The binder covers a mostly helical patch on cyclic pyranopterin monophosphate synthase from Cupriavidus pinatubonensis. One target helix presents isoleucine, valine and methionine side chains among several basic residues, and the stretch leading into it carries two lysines and an aspartate.

Target sequence: MTQLTHFDTAGQAHMVDVGDKASTHRVAVATGTITMLPDTFALVRDGNAKKGDVLGIARVAAIMATKRTADLIPLCHPIGLTKVAVDFALDEAGSSITCTVRTETRGQTGVEMEALTGVQVALLTIYDMCKAVDRGMVMGNVKLLEKHGGKSGDWVSTPAG

The starting design is a 78-residue minibinder: VDIEDFEEVKRENPELIELLERLLGPDVTERDAAAVLAALYRRRYPDTSDEDDEAIKEVALRFARRLRRQGPFDFRPR

Computed backbone of the complex, before any changes:
């Protein structure tokens, strides 16, 4: 066989396999924004209180998406997330809704793609539910805000302001 | 609005309900699950008036609580 038969039990030449990454606590936070007409914004805001829960449905969709990221992004490996949190901030002056997704795991790989995928699907779900009255909604500003853990350490975006 | 109508919604949407049951608790609240259930109910019973909206939300929340109690999720002892 072409197995490395020159590796005796003496332990020489095995330092290649020692680099396995430790399982650590890993966190990622991502954000994105959907901008809409003021009348559409009012429907989402008021429906969250009275007529339907667009944001509740978007939250469920985002959480599902974080857990299915490996099904959508071919080079992402499946990751067992230990926590997913989805939050929405409503900006009436700008008629916009900002979604923030935090993903956590204990593992060997970061969870940035899961957070980003959750954000994208949250925005897409808001669009889908409101498109009958506002096809011109704009989804944008999708980005990573923070990541924590792993050998590369922490990274925090430096927002203007 | 009858909570048993939501059993028909469950029977007609087995894959989505299974996903909700798996997610209830750690990641998805009963309120979040109720929002999805209410939307499915309105799609299934399109003649529902806007006046029924609060009743639909309340019964959907009660049904989400029923799903949590039943769990994935055979409570029988092993």
């Amino acid at each position: 066989m072409t197995q490395l038969t020159h590796f005796d039990t003496a332990g020489q030449a095995h330092m290649v396999d020692v680099g396995d990454k430790a399982s650590t606590h890993r966190v990622a936070v991502a954000t994105g924004t959907i901008t809409m007409l003021p009348d559409t914004f009012a429907l989402v805001r008021d429906g969250n209180a009275k007529k339907g829960d667009v944001l509740g449905i978007a939250r469920v969709a985002a959480i599902m998406a974080t857990k299915r990221t490996a099904d959508l992004i071919p080079l992402c490996h499946p990751i067992g997330l230990t926590k997913v949190a989805v939050d929405f901030a409503l900006d009436e002056a700008g008629s916009s809704i900002t979604c923030t997704v935090r993903t956590e795991t204990r593992g060997q790989t970061g969870v940035e793609m899961e957070a980003l995928t959750g954000v994208q699907v949250a925005l897409l779900t808001i669009y889908d539910m409101c498109k009958a009255v506002d096809r011109g909604m704009v989804m944008g500003n999708v980005k990573l805000l923070e990541k924590h853990g792993g050998k590369s350490g922490d990274w925090v975006s430096t927002p203007a302001g | 609005v009858d909570i048993e109508d939501f059993e028909e919604v469950k029977r007609e949407n087995p894959e989505l309900i299974e996903l909700l049951e798996r997610l209830l608790g750690p990641d998805v609240t009963e309120r979040d699950a109720a929002a999805v259930l209410a939307a499915l109910y309105r799609r299934r019973y399109p003649d529902t008036s806007d006046e029924d909206d609060e009743a639909i939300k309340e019964v959907a929340l009660r049904f989400a609580r029923r799903l949590r109690r039943q769990g994935p999720f055979d409570f029988r002892p092993r």

All structures and binding outcomes here are computed predictions, and none is measured. Each step is compared with the reference, meaning the best design so far. At first this is the starting design, which cannot be placed on the target with confidence.

## Step 1: Positions 20, 53 and 57

The combination of L20F, D53L and K57Q ranks worse than the reference and is dropped. It enlarges a hydrophobic side chain in binder helix 2 and removes two charges from helix 4. Neither design has a dependable placement, so contacts cannot explain the difference.

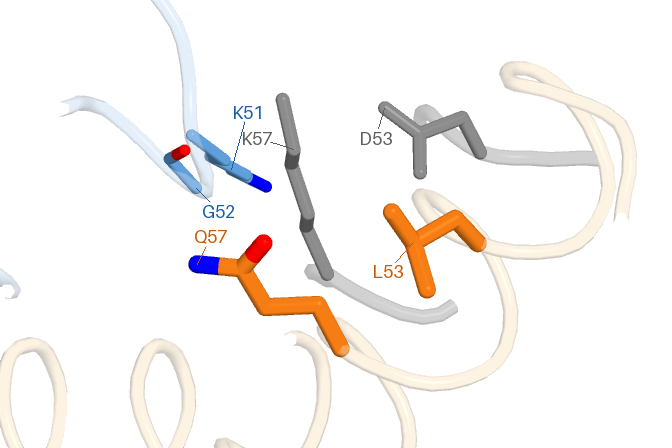
K57Q and D53L near target Lys51 and Gly52, with old side chains in gray, new ones in orange and target residues in blue. In every panel, a dashed line is a polar contact in that particular model; the discussion ignores those that don't recur across predictions.

## Step 2: Positions 28 and 53

V28I with D53Y is disfavored by the calculation. A binder loop residue grows slightly and an acid in helix 4 becomes aromatic, but the binding mode remains uncertain. The starting design stays the reference.

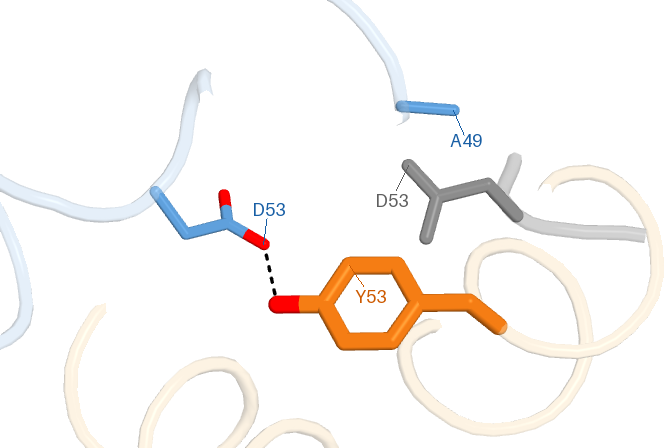
D53Y on the binder, shown with target Ala49 and Asp53.

## Step 3: Positions 35 and 36

A35Y and V36M together are predicted to be damaging and are not kept. Both add bulk to binder helix 3, without producing a reliable interface to interpret.

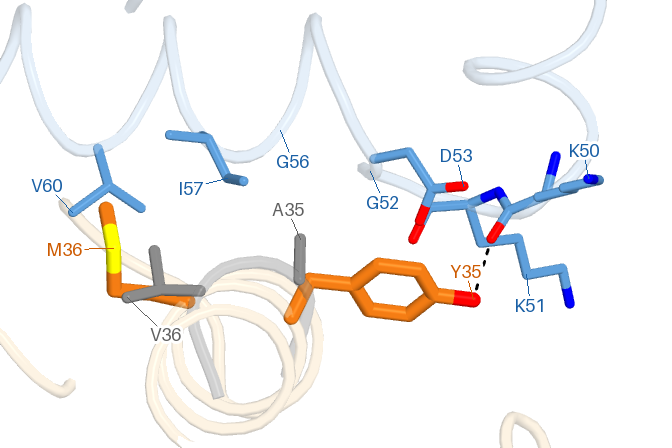
A35Y and V36M with target Lys50 through Asp53, Gly56, Ile57 and Val60.

## Step 4: Positions 35 and 36

The variant carrying A35T and V36N is expected to be a weaker binder, and it is set aside. The same helix 3 positions receive modestly sized polar side chains, and the binder's position on the target is still unresolved.

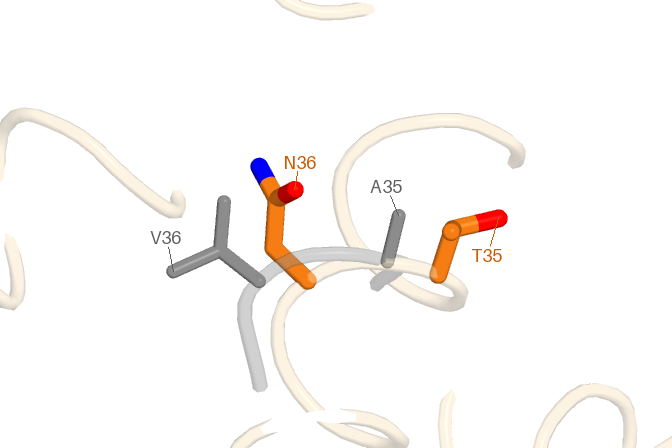
A35T and V36N, with no target residue close enough to draw.

## Step 5: Positions 27 and 35

D27E with A35S is predicted to be advantageous, and the pair enters the reference. The binder now has a well-defined placement. Its loop residue Glu27 lies against target Ile63 and Lys67 and forms a salt bridge with that lysine, while Ser35 in binder helix 3 rests on target Ile57.

Glutamate is one methylene longer than aspartate, which may help it reach the lysine while covering nonpolar surface. Serine adds little bulk beside the isoleucine. The changes arrive together, so their contributions cannot be separated.

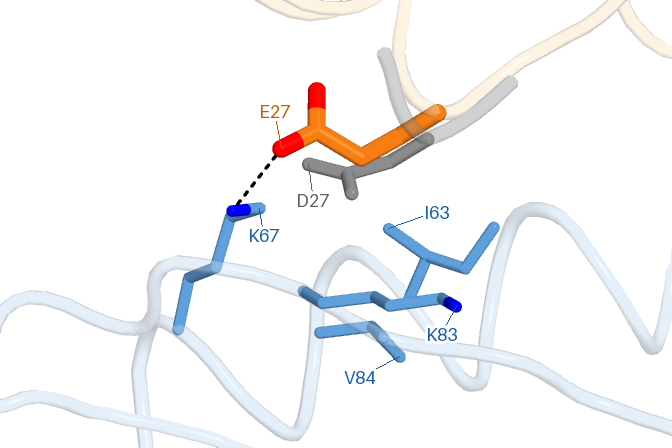
D27E with target Ile63, Lys67, Lys83 and Val84.

## Step 6: Positions 31 and 54

R31D and E54P are predicted to be tolerated, ranking about level with the reference, which stays in place. Arg31 in binder helix 3 forms a salt bridge with target Asp53, whereas the replacement aspartate makes no lasting contact. Binder position 54, in helix 4, does not engage the target as either glutamate or proline. The salt bridge therefore appears dispensable in this setting.

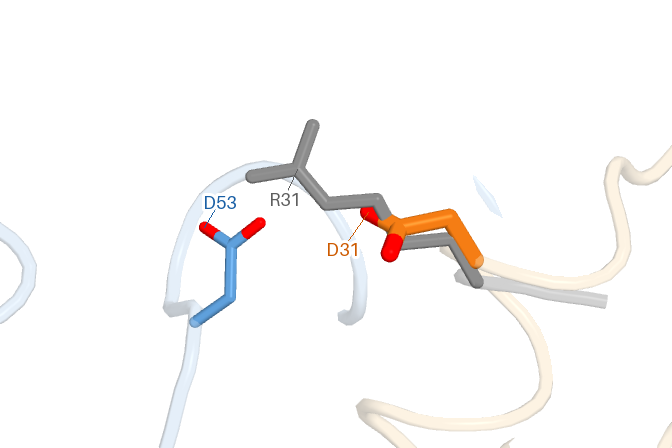
R31D with target Asp53.

## Step 7: Positions 19, 53 and 57

Together, L19E, D53S and K57R rank far better, and all three are carried forward. In binder helix 2, Leu19 lies against target Met64. Glu19 keeps that contact and adds a salt bridge to target Arg68. In binder helix 4, Asp53 only grazes target Lys50 and Lys51, while Ser53 settles against Lys50. Binder Lys57 brushes target Ala49, Lys50 and Gly52, while Arg57 sits more firmly on Ala49.

Glutamate plausibly suits position 19 because its methylenes can cover the methionine as its carboxylate meets the arginine. The closer fit of helix 4 may matter too, and no change is tested alone.

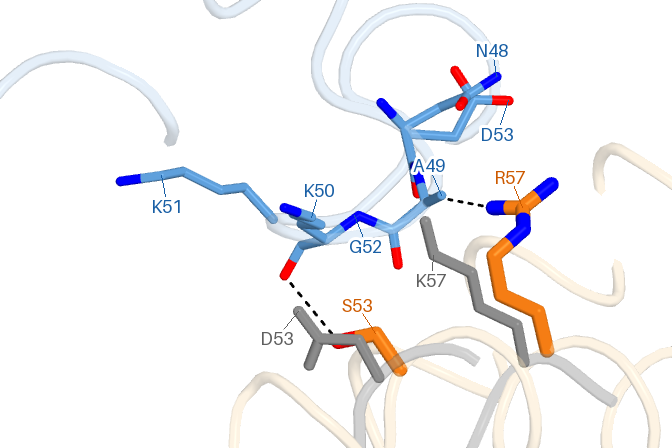
K57R and D53S beside the target stretch from Asn48 to Asp53.

## Step 8: Positions 23 and 32

L23Y with D32L is expected to reduce affinity sharply and is discarded. In the reference, Leu23 of binder helix 2 nestles among target Ile63, Met64 and Lys67. Asp32 of binder helix 3 lies over target Gly56 and pairs with Arg59, despite the like charge of target Asp53 nearby.

The variant can no longer be placed reliably. Tyrosine may be too large for the leucine's site, and leucine at position 32 cannot form the salt bridge. Either could account for the loss.

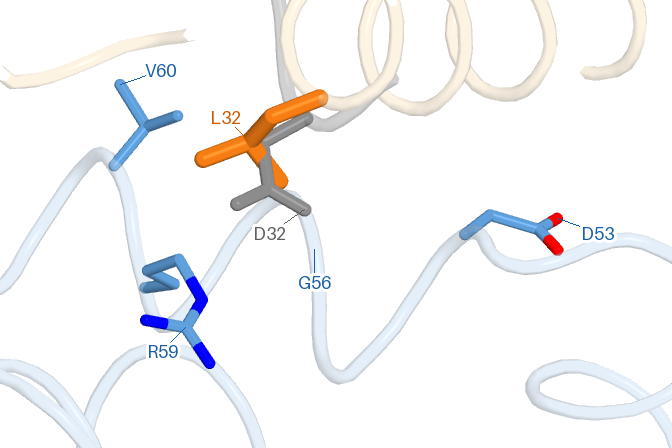
D32L with target Asp53, Gly56, Arg59 and Val60.

## Step 9: Positions 50 and 63

D50E and F63Y, both in binder helix 4, are favored by the calculation and join the reference. Binder Asp50 makes only glancing contact with target Lys50, whereas Glu50 lies along target Lys51 and forms a salt bridge with it. Binder position 63 has no persistent target contact with either ring. The longer reach of glutamate is a plausible explanation, though an indirect effect of the tyrosine cannot be excluded.

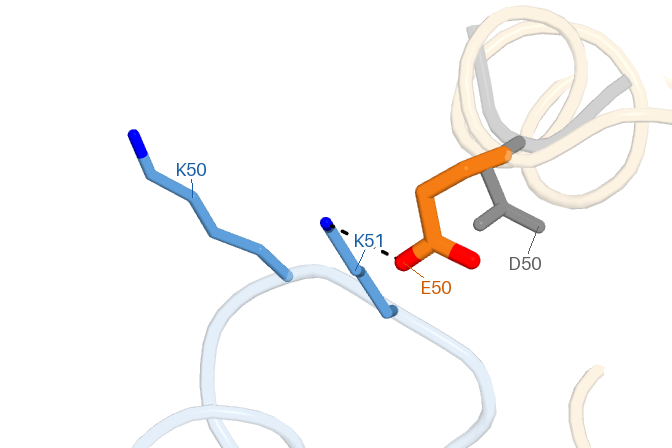
D50E with target Lys50 and Lys51.

## Step 10: Positions 54 and 62

E54P with R62E leaves the ranking about the same and is not adopted. Neither helix 4 position holds a target contact before or after. Elsewhere, binder Ser35 gains a hydrogen bond to target Asp53 and loses its packing against Ile57. Binder Asp32 and Glu50 also lose their packing against target Gly56 and Lys51, respectively. These shifts either offset one another or count for little.

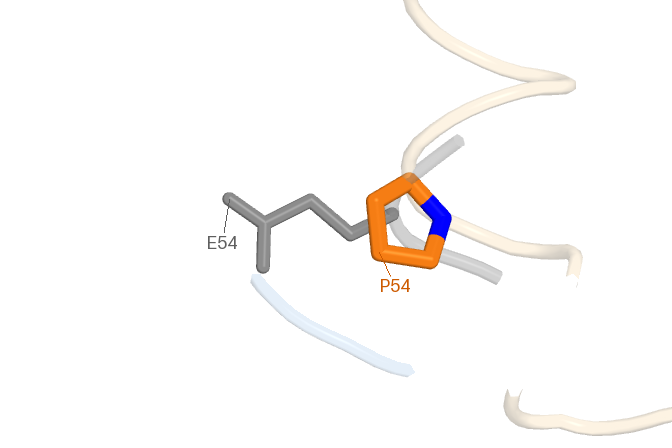
E54P, with no target residue within drawing distance.

## Step 11: Positions 12 and 49

E12D and S49P are predicted to be tolerated, without displacing the reference. The positions lie in binder helix 1 and a loop, and neither engages the target in either design. Binder Glu50 stops packing against target Lys51, which again suggests that this packing contributes little by itself.

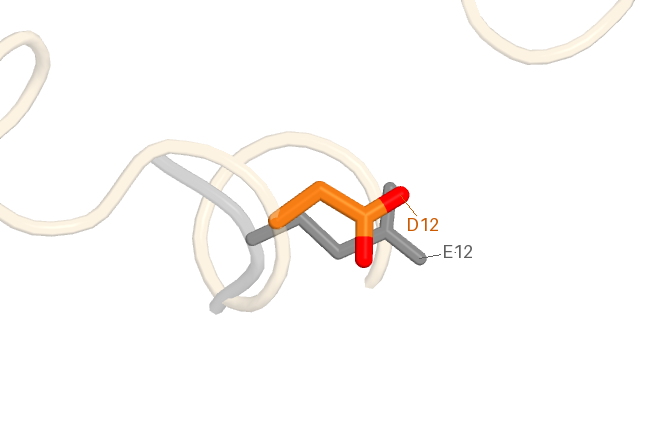
E12D, with no target residue near enough to show.

## Step 12: Positions 18 and 49

With E18D and S49P, the design ranks about even with the reference, and neither change is kept. No stable target contact involves the old or new residues. Although position 18 adjoins the interface residue Glu19 in binder helix 2, consecutive helical side chains point in different directions, which may explain the indifference.

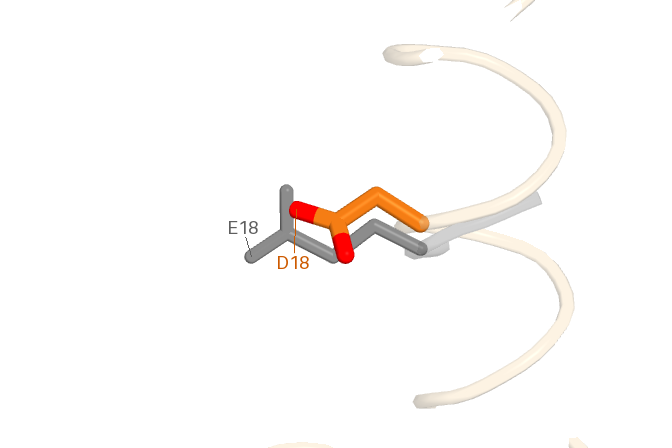
E18D, with no target residue close enough to appear.

## Step 13: Positions 31 and 39

R31Y plus A39G is predicted to be highly damaging and is rejected. In the current reference, binder Arg31 donates a hydrogen bond to the backbone of target Asn48, and binder Ala39 lightly touches target Ile57. The variant has no trustworthy binding mode.

Aspartate at position 31 is tolerated in step 6, on an earlier reference, so losing arginine may not be the whole explanation. The aromatic ring may fit poorly, or the flexible glycine may destabilize binder helix 3.

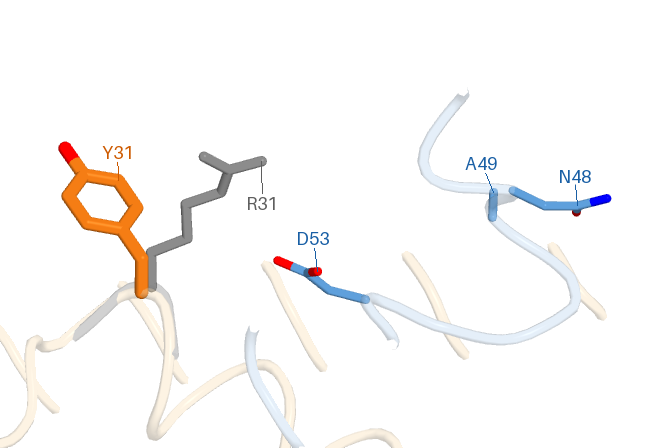
R31Y with target Asn48, Ala49 and Asp53.

## Step 14: Positions 23 and 27

L23Y and E27W yield what is expected to be a much weaker binder, so the reference stands. Binder Leu23 normally fits against target Ile63, Met64 and Lys67, and binder Glu27 pairs with the same lysine. With both replaced, the placement becomes uncertain. Two large rings may crowd this part of the target helix, and tryptophan offers no charge to the lysine.

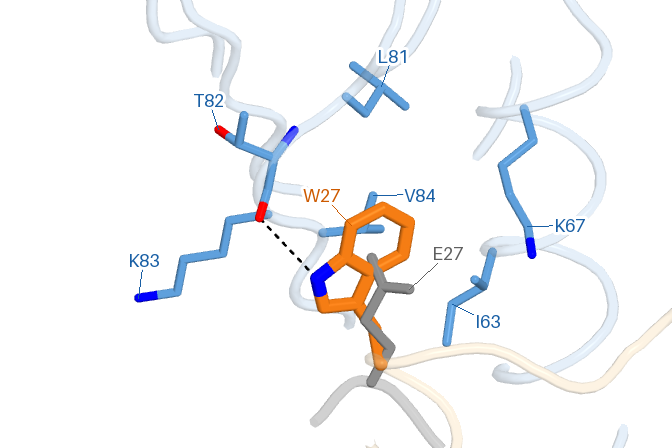
E27W with target Ile63, Lys67 and Leu81 through Val84.

## Step 15: Positions 27 and 39

E27K with A39G ranks far worse and is not retained. The salt bridge from binder Glu27 to target Lys67 and the faint contact of binder Ala39 with target Ile57 give way to an unresolved interface. Repulsion between the two lysines is a reasonable inference. However, A39G also appears in step 13, and it could contribute to both losses.

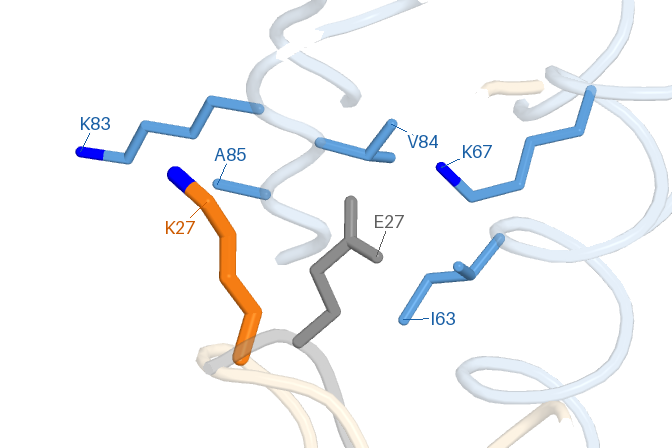
E27K with target Ile63, Lys67 and Lys83 through Ala85.

## Step 16: Positions 12, 55 and 75

The set E12D, A55L and F75Y is strongly disfavored by the calculation and is left out. These binder positions, in helix 1, helix 4 and a loop, make no sustained target contact in the reference, yet the variant loses its defined placement. The contacts do not explain this. Since E12D is tolerated in step 11, an effect of the other changes on the binder's own fold is one possibility.

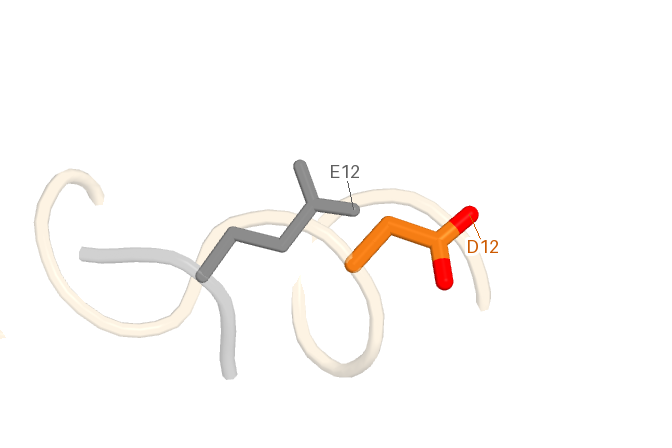
E12D, with no target residue in drawing range.

## Step 17: Positions 32 and 35

D32N with S35Y is expected to reduce affinity greatly, leaving the reference unchanged. Before the change, binder Asp32 covers target Gly56 and pairs with Arg59, and binder Ser35 touches target Ile57. Afterward, no binding mode can be assigned with confidence.

Asparagine would relieve any repulsion from target Asp53 but give up the salt bridge, and tyrosine may not fit where serine does. Both designs with Tyr35 rank below their references, though each carries a second change.

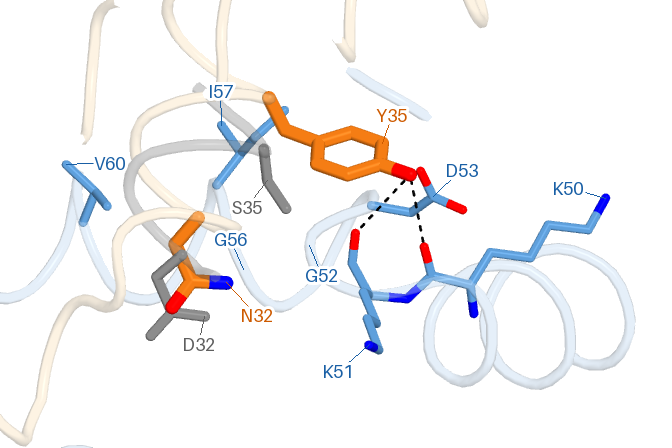
D32N and S35Y with target Lys50 through Asp53, Gly56, Ile57 and Val60.

## The final design

The best design overall is the one from step 9. It carries L19E, D27E, A35S, D50E, D53S, K57R and F63Y, ranks far better than the start, and has a confidently predicted interface.

Final sequence: VDIEDFEEVKRENPELIEELERLLGPEVTERDAASVLAALYRRRYPDTSEEDSEAIREVALRYARRLRRQGPFDFRPR

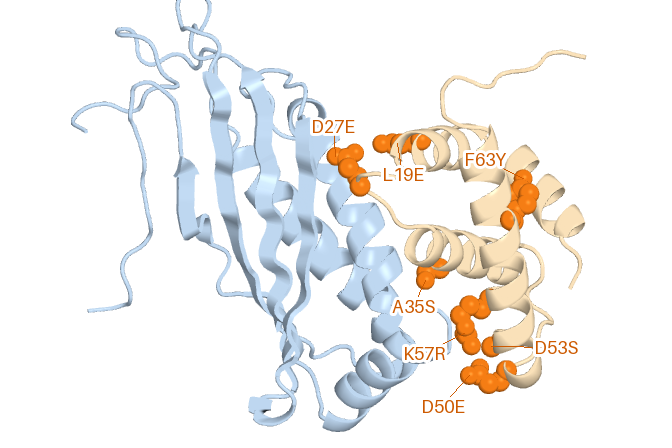
The whole final complex, with the target in pale blue, the binder in pale orange and side chains that differ from the start as orange spheres.

## What this target wants from a binder

The predictions favor an aliphatic center laid over the target helix. Binder Leu16, Leu20 and Leu23 gather around target Met64, with Leu23 also reaching target Ile63 and Lys67. Binder Val28 and Val36 cover target Val60, while Val36 and the small Ser35 meet target Ile57.

Around that center, the favored designs place acids within reach of the target's basic residues. Binder Glu19 pairs with target Arg68, and in the same order Glu27 pairs with Lys67, Asp32 with Arg59, and Glu50 with Lys51. Every improving step introduces a glutamate that forms a salt bridge, although always alongside other changes. In the final model, binder Arg57 also hydrogen bonds to the backbone of target Lys50 and Lys51, and binder Arg31 to that of target Asn48.

The calculation disfavors combinations that put large aromatics at binder positions 23, 27, 31 or 35, remove the acid at 27 or 32, or place glycine at 39. These are cautions drawn from grouped changes. The substitutions tried at binder positions 18, 49, 54 and 62 bring no predicted gain, and lying outside the interface does not guarantee tolerance, as the variant altered at 12, 55 and 75 shows.